The target is a MoaD/ThiS family protein from Flavobacteriales: MPTKVLSFGMLSEITGSEFSVSAEDTKALESELFDRFPKLSEIKFAIAVNKKIVHEKTPLSQTDEIALMPPYSGG

The starting binder is a nanobody, numbered sequentially along its chain: QVQLVESGGGLVQPGGSLRLSCAASGFTFSNYIMNWYRQVPGQGLEWVTSIDTGGSTYYADSVKGRFTVSRDNPKSTVSLQMNSLKPEDTGVYYCMALTYTEILEAHWGQGTQVTVSS

Backbone model:
Amino acid sequence: MPTKVLSFGMLSEITGSEFSVSAEDTKALESELFDRFPKLSEIKFAIAVNKKIVHEKTPLSQTDEIALMPPYSGG
Amino acid sequence: QVQLVESGGGLVQPGGSLRLSCAASGFTFSNYIMNWYRQVPGQGLEWVTSIDTGGSTYYADSVKGRFTVSRDNPKSTVSLQMNSLKPEDTGVYYCMALTYTEILEAHWGQGTQVTVSS
């Protein structure tokens, strides 16, 4: 079942600002994203699930909010 | 009391220039990516440009070469120089501050109207 994704900043030019995915976890999400939007494989981005940044394989449900966050260049 | 206050909008003829400014308070400005978005009538919000904490800049294809974003961390301001304006640049321009070290935080301003028309 589809889960909503919001893309911020420069990522939105690649994916649009809002779209849906069917991935059941964040690793499947990355695979789905790279298949649909090959340019994303060239860009570092962070994934937030329900406003929390995740770094590990994380299960997803239809009610989750996924955000794709643009890269930092560092400070 | 996070605040983002945009200014500098107005009516300008095609080919003209405007400079927008966004004054920020209530957070550590230098830790945030600063962004400009615009709301075009009948469309959703459109990302325009970003400037990250290290000063790197990113632009939507539709504005590259015409718009320049800059930030002044001591004054807690971000600016957008808009040159060679076109009617399709018409919209409400919003400043947005973004950070996501562990928790996503996004703060939006109230917007400033830019109208490009003869």
């Amino acid at each position: 079942m589809p889960t909503k994704v919001l893309s911020f900043g420069m990522l939105s030019e690649i994916t649009g600002s809002e779209f849906s995915v069917s991935a059941e976890d964040t690793k499947a999400l990355e695979s789905e994203l790279f298949d649909r939007f090959p340019k994303l494989s060239e860009i570092k981005f962070a994934i937030a699930v329900n406003k929390k940044i995740v770094h590990e394989k994380t299960p997803l449900s239809q009610t989750d909010e996924i955000a794709l966050m643009p890269p930092y260049s560092g400070g | 009391q996070v605040q983002l206050v945009e200014s500098g909008g107005g009516l300008v003829q095609p080919g003209g220039s405007l400079r927008l400014s966004c004054a920020a308070s209530g957070f550590t400005f230098s830790n945030y990516i600063m962004n400009w978005y615009r709301q075009v009538p009948g469309q959703g919000l459109e990302w325009v440009t970003s400037i990250d904490t290290g000063g790197s800049t990113y632009y939507a294809d539709s504005v590259k070469g015409r718009f320049t974003v800059s930030r002044d961390n001591p004054k807690s301001t971000v600016s957008l120089q808009m040159n060679s304006l076109k009617p399709e640049d018409t919209g409400v321009y919003y400043c947005m501050a973004l950070t996501y070290t562990e928790i996503l935080e996004a703060h939006w301003g109230q917007g400033t109207q830019v109208t490009v028309s003869s």

Every structure and binding effect described here is a computational prediction, not a measurement.

Problem: In the binder, Ile33 rests on the target's Tyr72, and Thr101 grazes the target's Ile53. Is editing isoleucine 33 to serine and threonine 101 to aspartate favourable for binding?

Solution: Strongly unfavourable, by prediction, with no reliable pose. Serine probably covers the tyrosine ring poorly, though either edit could be responsible. The start remains the running best, which each design builds on.

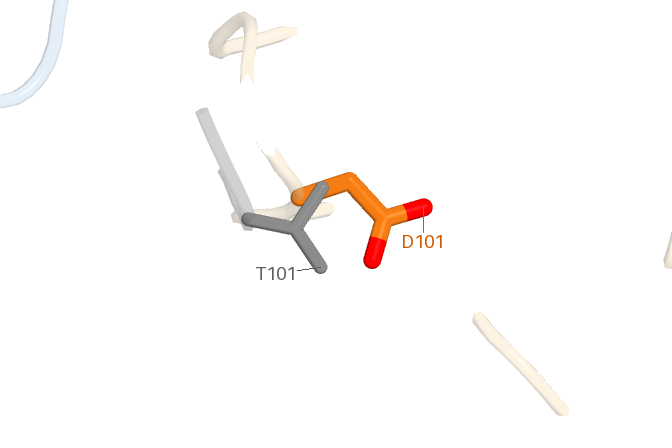
Threonine 101 to aspartate on the earlier pose, old side chain gray and new orange, with no target residue (blue elsewhere) near enough to draw. In every panel, a dashed line is a polar contact in that particular model; only those that persist from model to model count as bonds in the text.

Problem: What do isoleucine 33 to tryptophan and methionine 96 to tyrosine do to the complex? The old residues touch the target's Tyr72 and Phe8, respectively.

Solution: They weaken the modelled complex greatly and leave its geometry uncertain. Two bulky rings may crowd these contacts.

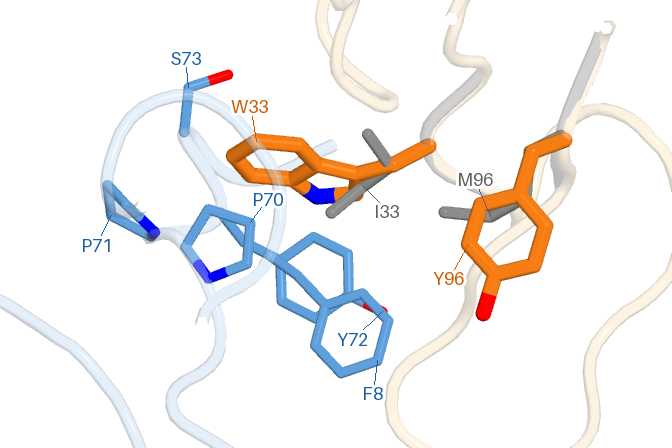
Isoleucine 33 to tryptophan and methionine 96 to tyrosine on the earlier pose, near target Phe8 and Tyr72.

Problem: Do aspartate 52 to serine, glutamate 102 to aspartate and leucine 104 to histidine help or harm? Asp52 hydrogen-bonds to the target's Ser73. Glu102 and Leu104 pair backbones with its Ile53 and Lys51, and Leu104 also touches its Met69.

Solution: They harm predicted binding badly, and no trustworthy pose emerges. Polar histidine may be a poor neighbour for methionine.

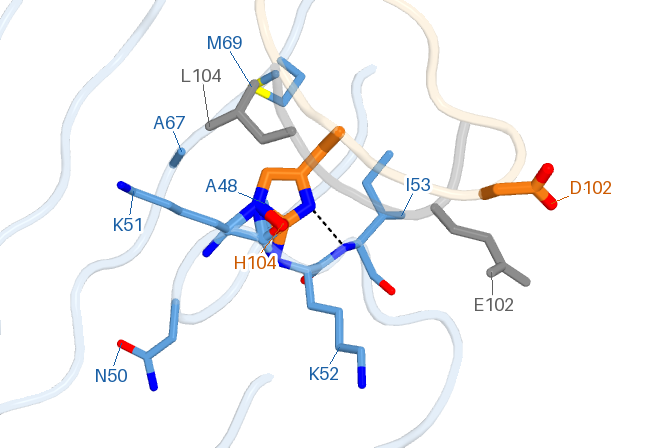
Leucine 104 to histidine and glutamate 102 to aspartate, near target Lys51, Ile53 and Met69.

Problem: Ile33 lies against the target's Tyr72, and Thr99 hydrogen-bonds to it. After isoleucine 33 to threonine and threonine 99 to asparagine, does binding go down?

Solution: Yes, predicted binding goes down, with the pose in doubt. Disturbing two partners of one tyrosine may loosen the hold on it.

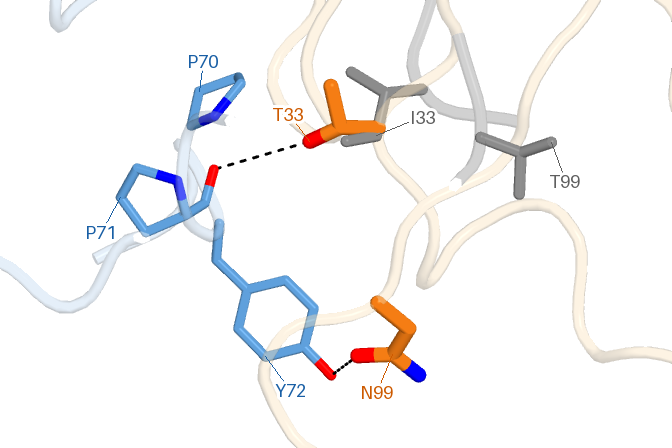
Isoleucine 33 to threonine and threonine 99 to asparagine, beside target Pro70, Pro71 and Tyr72.

Problem: Predict the consequence of glycine 55 to valine and tyrosine 100 to valine. Gly55 has no stable contact. Tyr100 touches the target's Ala46, Ile53, Met69, Pro70 and Tyr72, hydrogen-bonding to the last two.

Solution: Probably weaker engagement, says the model, which settles on no pose. Valine seems too small to span that largely nonpolar patch.

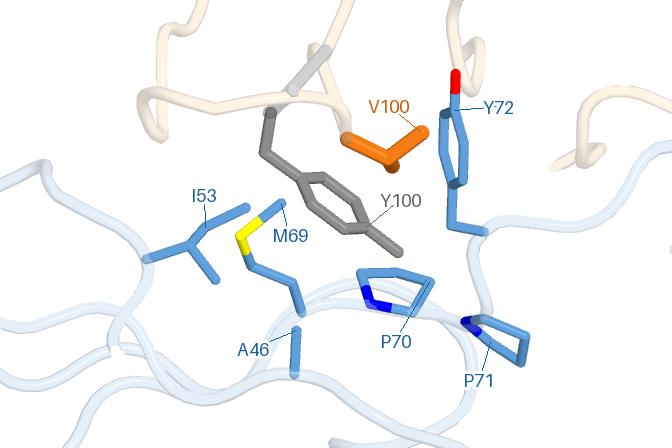
Tyrosine 100 to valine, among target Ala46, Ile53, Met69 and Pro70.

Problem: Judge aspartate 52 to arginine with tyrosine 100 to leucine, at the contacts with the target's Ser73 and nonpolar patch. Does binding drop?

Solution: Yes, computed binding drops steeply, without a dependable pose. Arginine may be too long for the serine contact, and leucine too small for the patch.

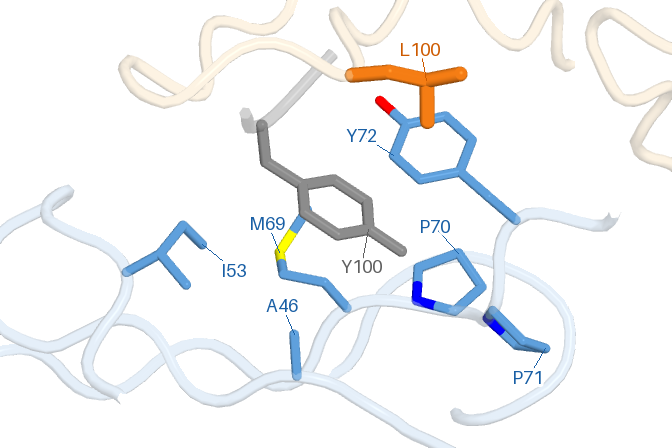
Tyrosine 100 to leucine on the earlier pose, near target Ile53, Met69 and Pro70.

Problem: Are tyrosine 100 to phenylalanine and leucine 104 to aspartate favourable? Both old residues lean on the target's Met69.

Solution: Very unfavourable in the model, and the placement is uncertain. Burying a charge against methionine is probably costly, though phenylalanine may contribute.

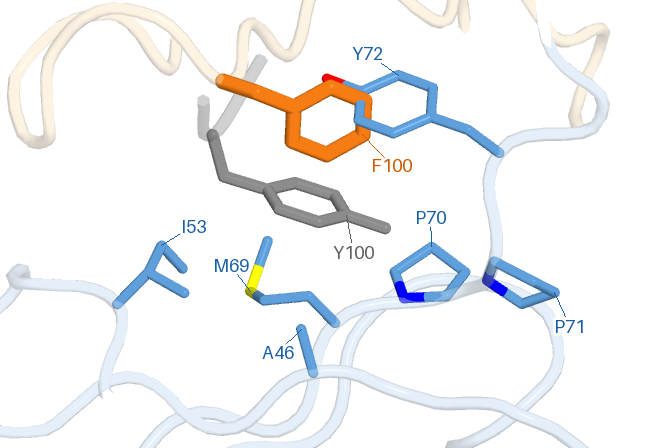
Tyrosine 100 to phenylalanine on the earlier pose, near target Ile53, Met69 and Pro70.

Problem: Leu98 touches the target's Pro70, while Tyr100 and Leu104 share its Met69. What do leucine 98 to valine, tyrosine 100 to leucine and leucine 104 to phenylalanine do to the complex?

Solution: They weaken it, by prediction, and leave the pose unsettled. All three replacements are hydrophobic, so shape probably matters too.

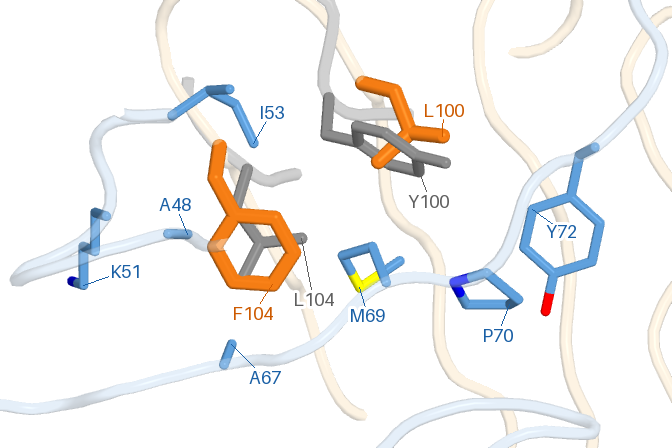
Tyrosine 100 to leucine and leucine 104 to phenylalanine, near target Lys51, Ile53 and Met69.

Problem: Do tyrosine 58 to arginine, leucine 98 to valine and tyrosine 100 to phenylalanine help or harm? The old residues meet the target's Met10, Pro70 and nonpolar patch, respectively.

Solution: They harm modelled binding severely, giving no credible pose. Arginine may suit Met10 poorly, while the other edits trim the packing.

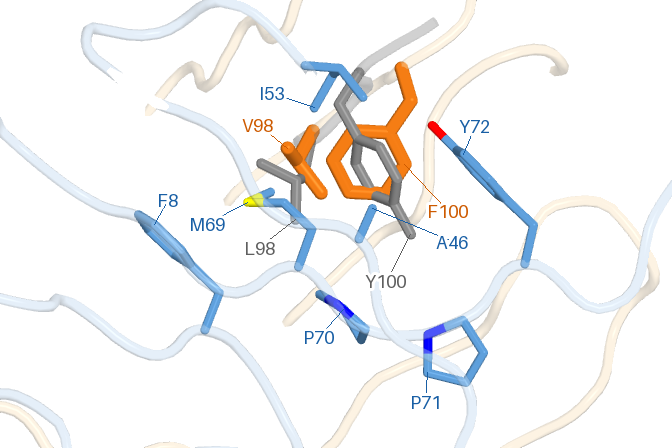
Tyrosine 100 to phenylalanine and leucine 98 to valine on the earlier pose, near target Phe8, Met69 and Pro70.

Problem: Thr101 brushes the target's Ile53, and Leu104 sits against its Lys51 and Met69. Does binding fall after threonine 101 to valine and leucine 104 to arginine?

Solution: Yes, predicted binding falls sharply, with no firm pose. A positive charge beside lysine is a plausible cause.

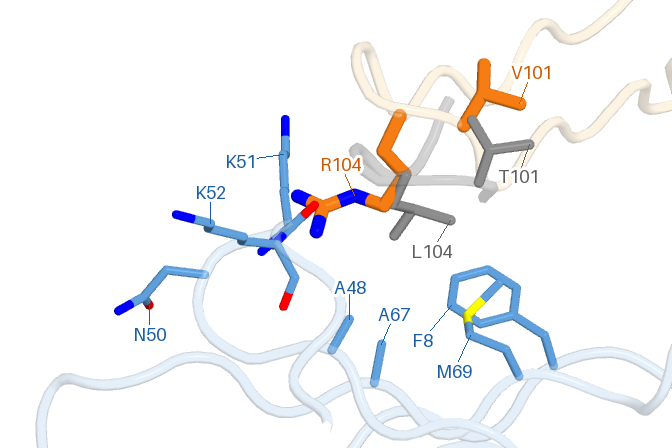
Leucine 104 to arginine and threonine 101 to valine on the earlier pose, near target Lys51, Lys52 and Met69.

Problem: Predict the effect of leucine 98 to threonine, tyrosine 100 to histidine and threonine 101 to valine. Between them, the old residues reach the target's Pro70, Met69 and Ile53.

Solution: Much weaker engagement is expected, and the pose is doubtful. Smaller, more polar residues at 98 and 100 likely cover this surface poorly.

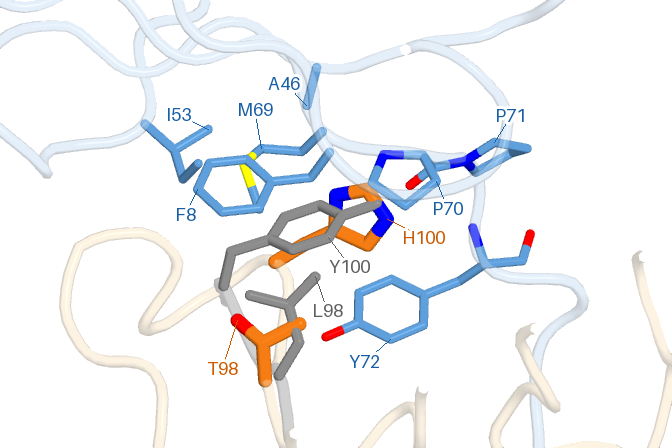
Tyrosine 100 to histidine and leucine 98 to threonine on the earlier pose, near target Ile53, Met69 and Pro70.

Problem: Judge serine 56 to threonine with isoleucine 103 to aspartate. Ser56 skims the target's Ser73, and Ile103 rests on its Lys52. Does binding drop?

Solution: No, predicted binding holds about steady. Thr56 still skims Ser73, and Asp103 forms a salt bridge with Lys52. That gain may be offset by lost hydrogen bonds from Thr99 and Glu102 to the target's Tyr72 and Ile53. The start stays the running best.

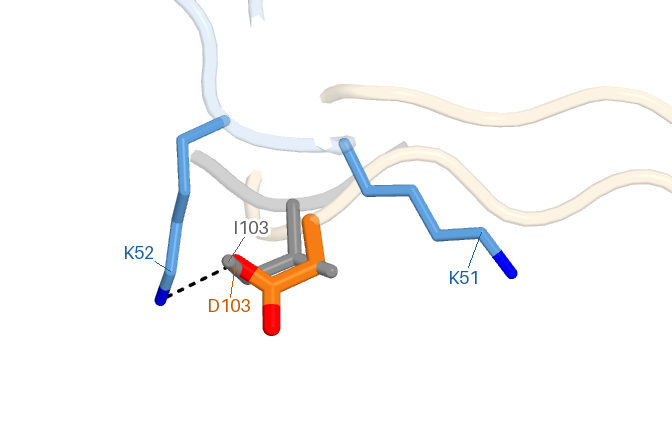
Isoleucine 103 to aspartate, beside target Lys51 and Lys52.

Problem: Are glutamate 102 to aspartate, isoleucine 103 to aspartate and alanine 106 to tyrosine favourable? Glu102 pairs backbones with the target's Ile53, Ile103 touches its Lys52, and Ala106 has no lasting contact.

Solution: Favourable, by prediction, and all three carry forward into a new running best. Tyr106 packs against the target's Phe8 and Lys51, while the aspartates make only glancing contacts. Ser50 and Tyr58 gain the target's Tyr72, Thr99 loses its hydrogen bond there, and Tyr100 leaves the target's Ala46 and Ile53. The added aromatic packing may explain the gain, but no design isolates it.

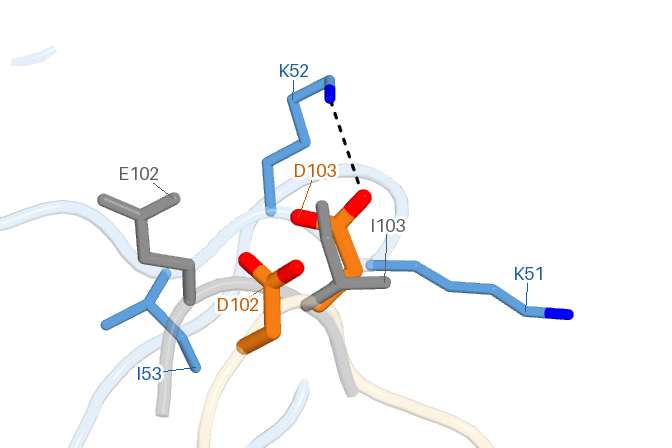
Isoleucine 103 and glutamate 102 to aspartate, beside target Lys51, Lys52 and Ile53.

Problem: Thr101 now touches the target's Gly75, and Tyr106 its Phe8 and Lys51. What do threonine 101 to serine and tyrosine 106 to histidine do to the complex?

Solution: They weaken the computed complex greatly, leaving no secure pose. Both edits remove nonpolar surface, which probably loosens the packing.

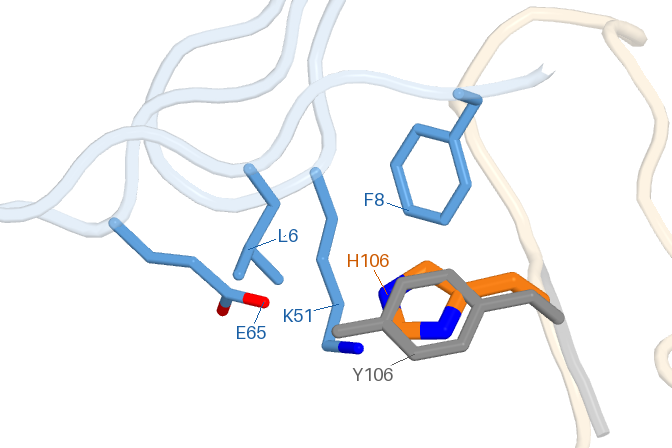
Tyrosine 106 to histidine, near target Leu6, Phe8, Lys51 and Glu65.

Problem: Asn35 grazes the target's Tyr72, and Tyr58 lies on its Met10 and Tyr72. Do asparagine 35 to leucine and tyrosine 58 to aspartate help or harm?

Solution: They harm predicted binding heavily, and the pose is unreliable. A small charged residue seems a poor substitute for the ring.

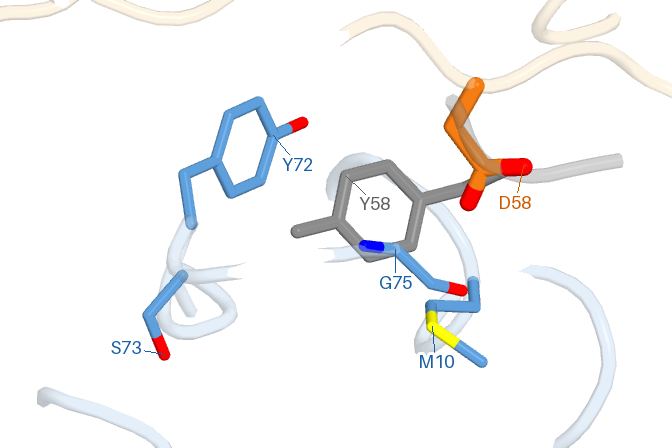
Tyrosine 58 to aspartate, near target Met10 and Tyr72.

Problem: Does binding go down after tyrosine 58 to methionine, tyrosine 100 to isoleucine and aspartate 102 to methionine? Tyr58 touches the target's Met10 and Tyr72, Tyr100 touches its Met69 and hydrogen-bonds to its Pro70 backbone, and Asp102 brushes its Ile53.

Solution: Yes, far down in the model, with no convincing pose. Flat rings may fit here in a way that aliphatic chains cannot.

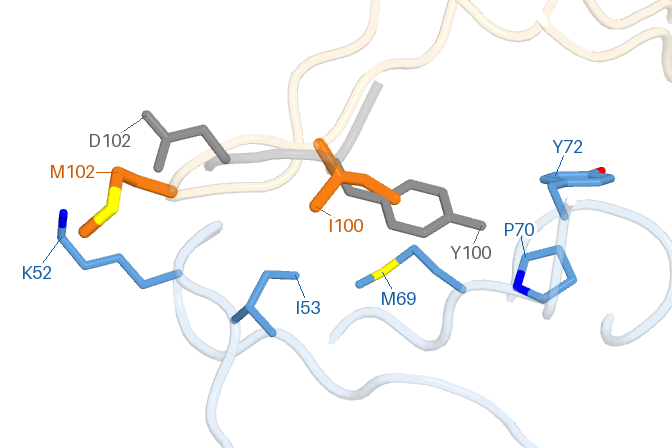
Tyrosine 100 to isoleucine and aspartate 102 to methionine on the earlier pose, near target Ile53, Met69 and Pro70.

Problem: Predict the consequence of leucine 98 to isoleucine and tyrosine 100 to tryptophan. Leu98 now rests on the target's Phe8, and Tyr100 meets its Met69 and Pro70.

Solution: Much stronger engagement is predicted, and both edits are kept. Ile98 stays on Phe8, while Trp100 spans the target's Ile53, Met69, Pro70 and Gly75. Ile33 gains the target's Ser73 and Gly74, and Thr99 hydrogen-bonds to the Gly74 backbone, though Tyr58 leaves the target's Met10. The broader ring plausibly repays the lost tyrosine hydrogen bond, but the credit is shared with Ile98.

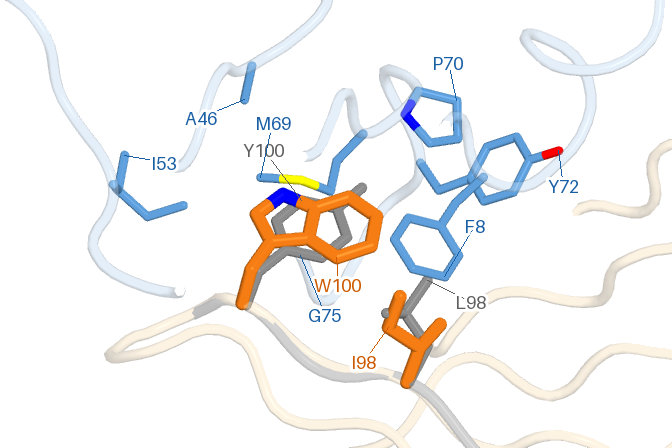
Tyrosine 100 to tryptophan and leucine 98 to isoleucine, among target Phe8, Ile53, Met69, Pro70 and Gly75.

This last design is the overall best, with a confidently modelled interface and predicted binding far above the start: QVQLVESGGGLVQPGGSLRLSCAASGFTFSNYIMNWYRQVPGQGLEWVTSIDTGGSTYYADSVKGRFTVSRDNPKSTVSLQMNSLKPEDTGVYYCMAITWTDDLEYHWGQGTQVTVSS

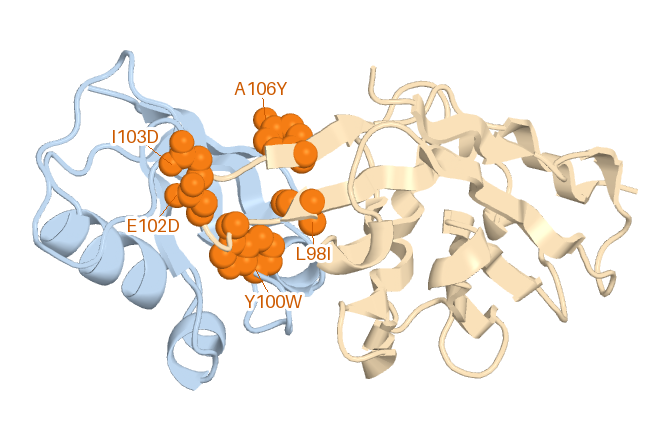
The final complex, target pale blue and binder pale orange, with side chains that differ from the start as orange spheres.

What does this target want? The predictions favour a large aromatic at binder position 100 over the target's Ile53, Met69 and Pro70, and nonpolar Met96, Ile98 and Tyr106 around its Phe8. They favour keeping Leu104, which packs on the target's Met69 and pairs backbones with its Lys51. An acid at 103 can meet the target's Lys52, though that alone has not shown a gain.

The target's tail, Tyr72 to Gly75, takes packing from Ile33, Tyr58 and Thr101 and hydrogen bonds from the short polar Ser50, Asp52, Thr53 and Thr99. Framework Tyr37 and Trp47 hold the target near Gly9.

The predictions argue against shrinking position 100, putting charge at 58 or 104, and making 33 polar or bulky. Because every design combines edits, these lessons about single positions remain inferences.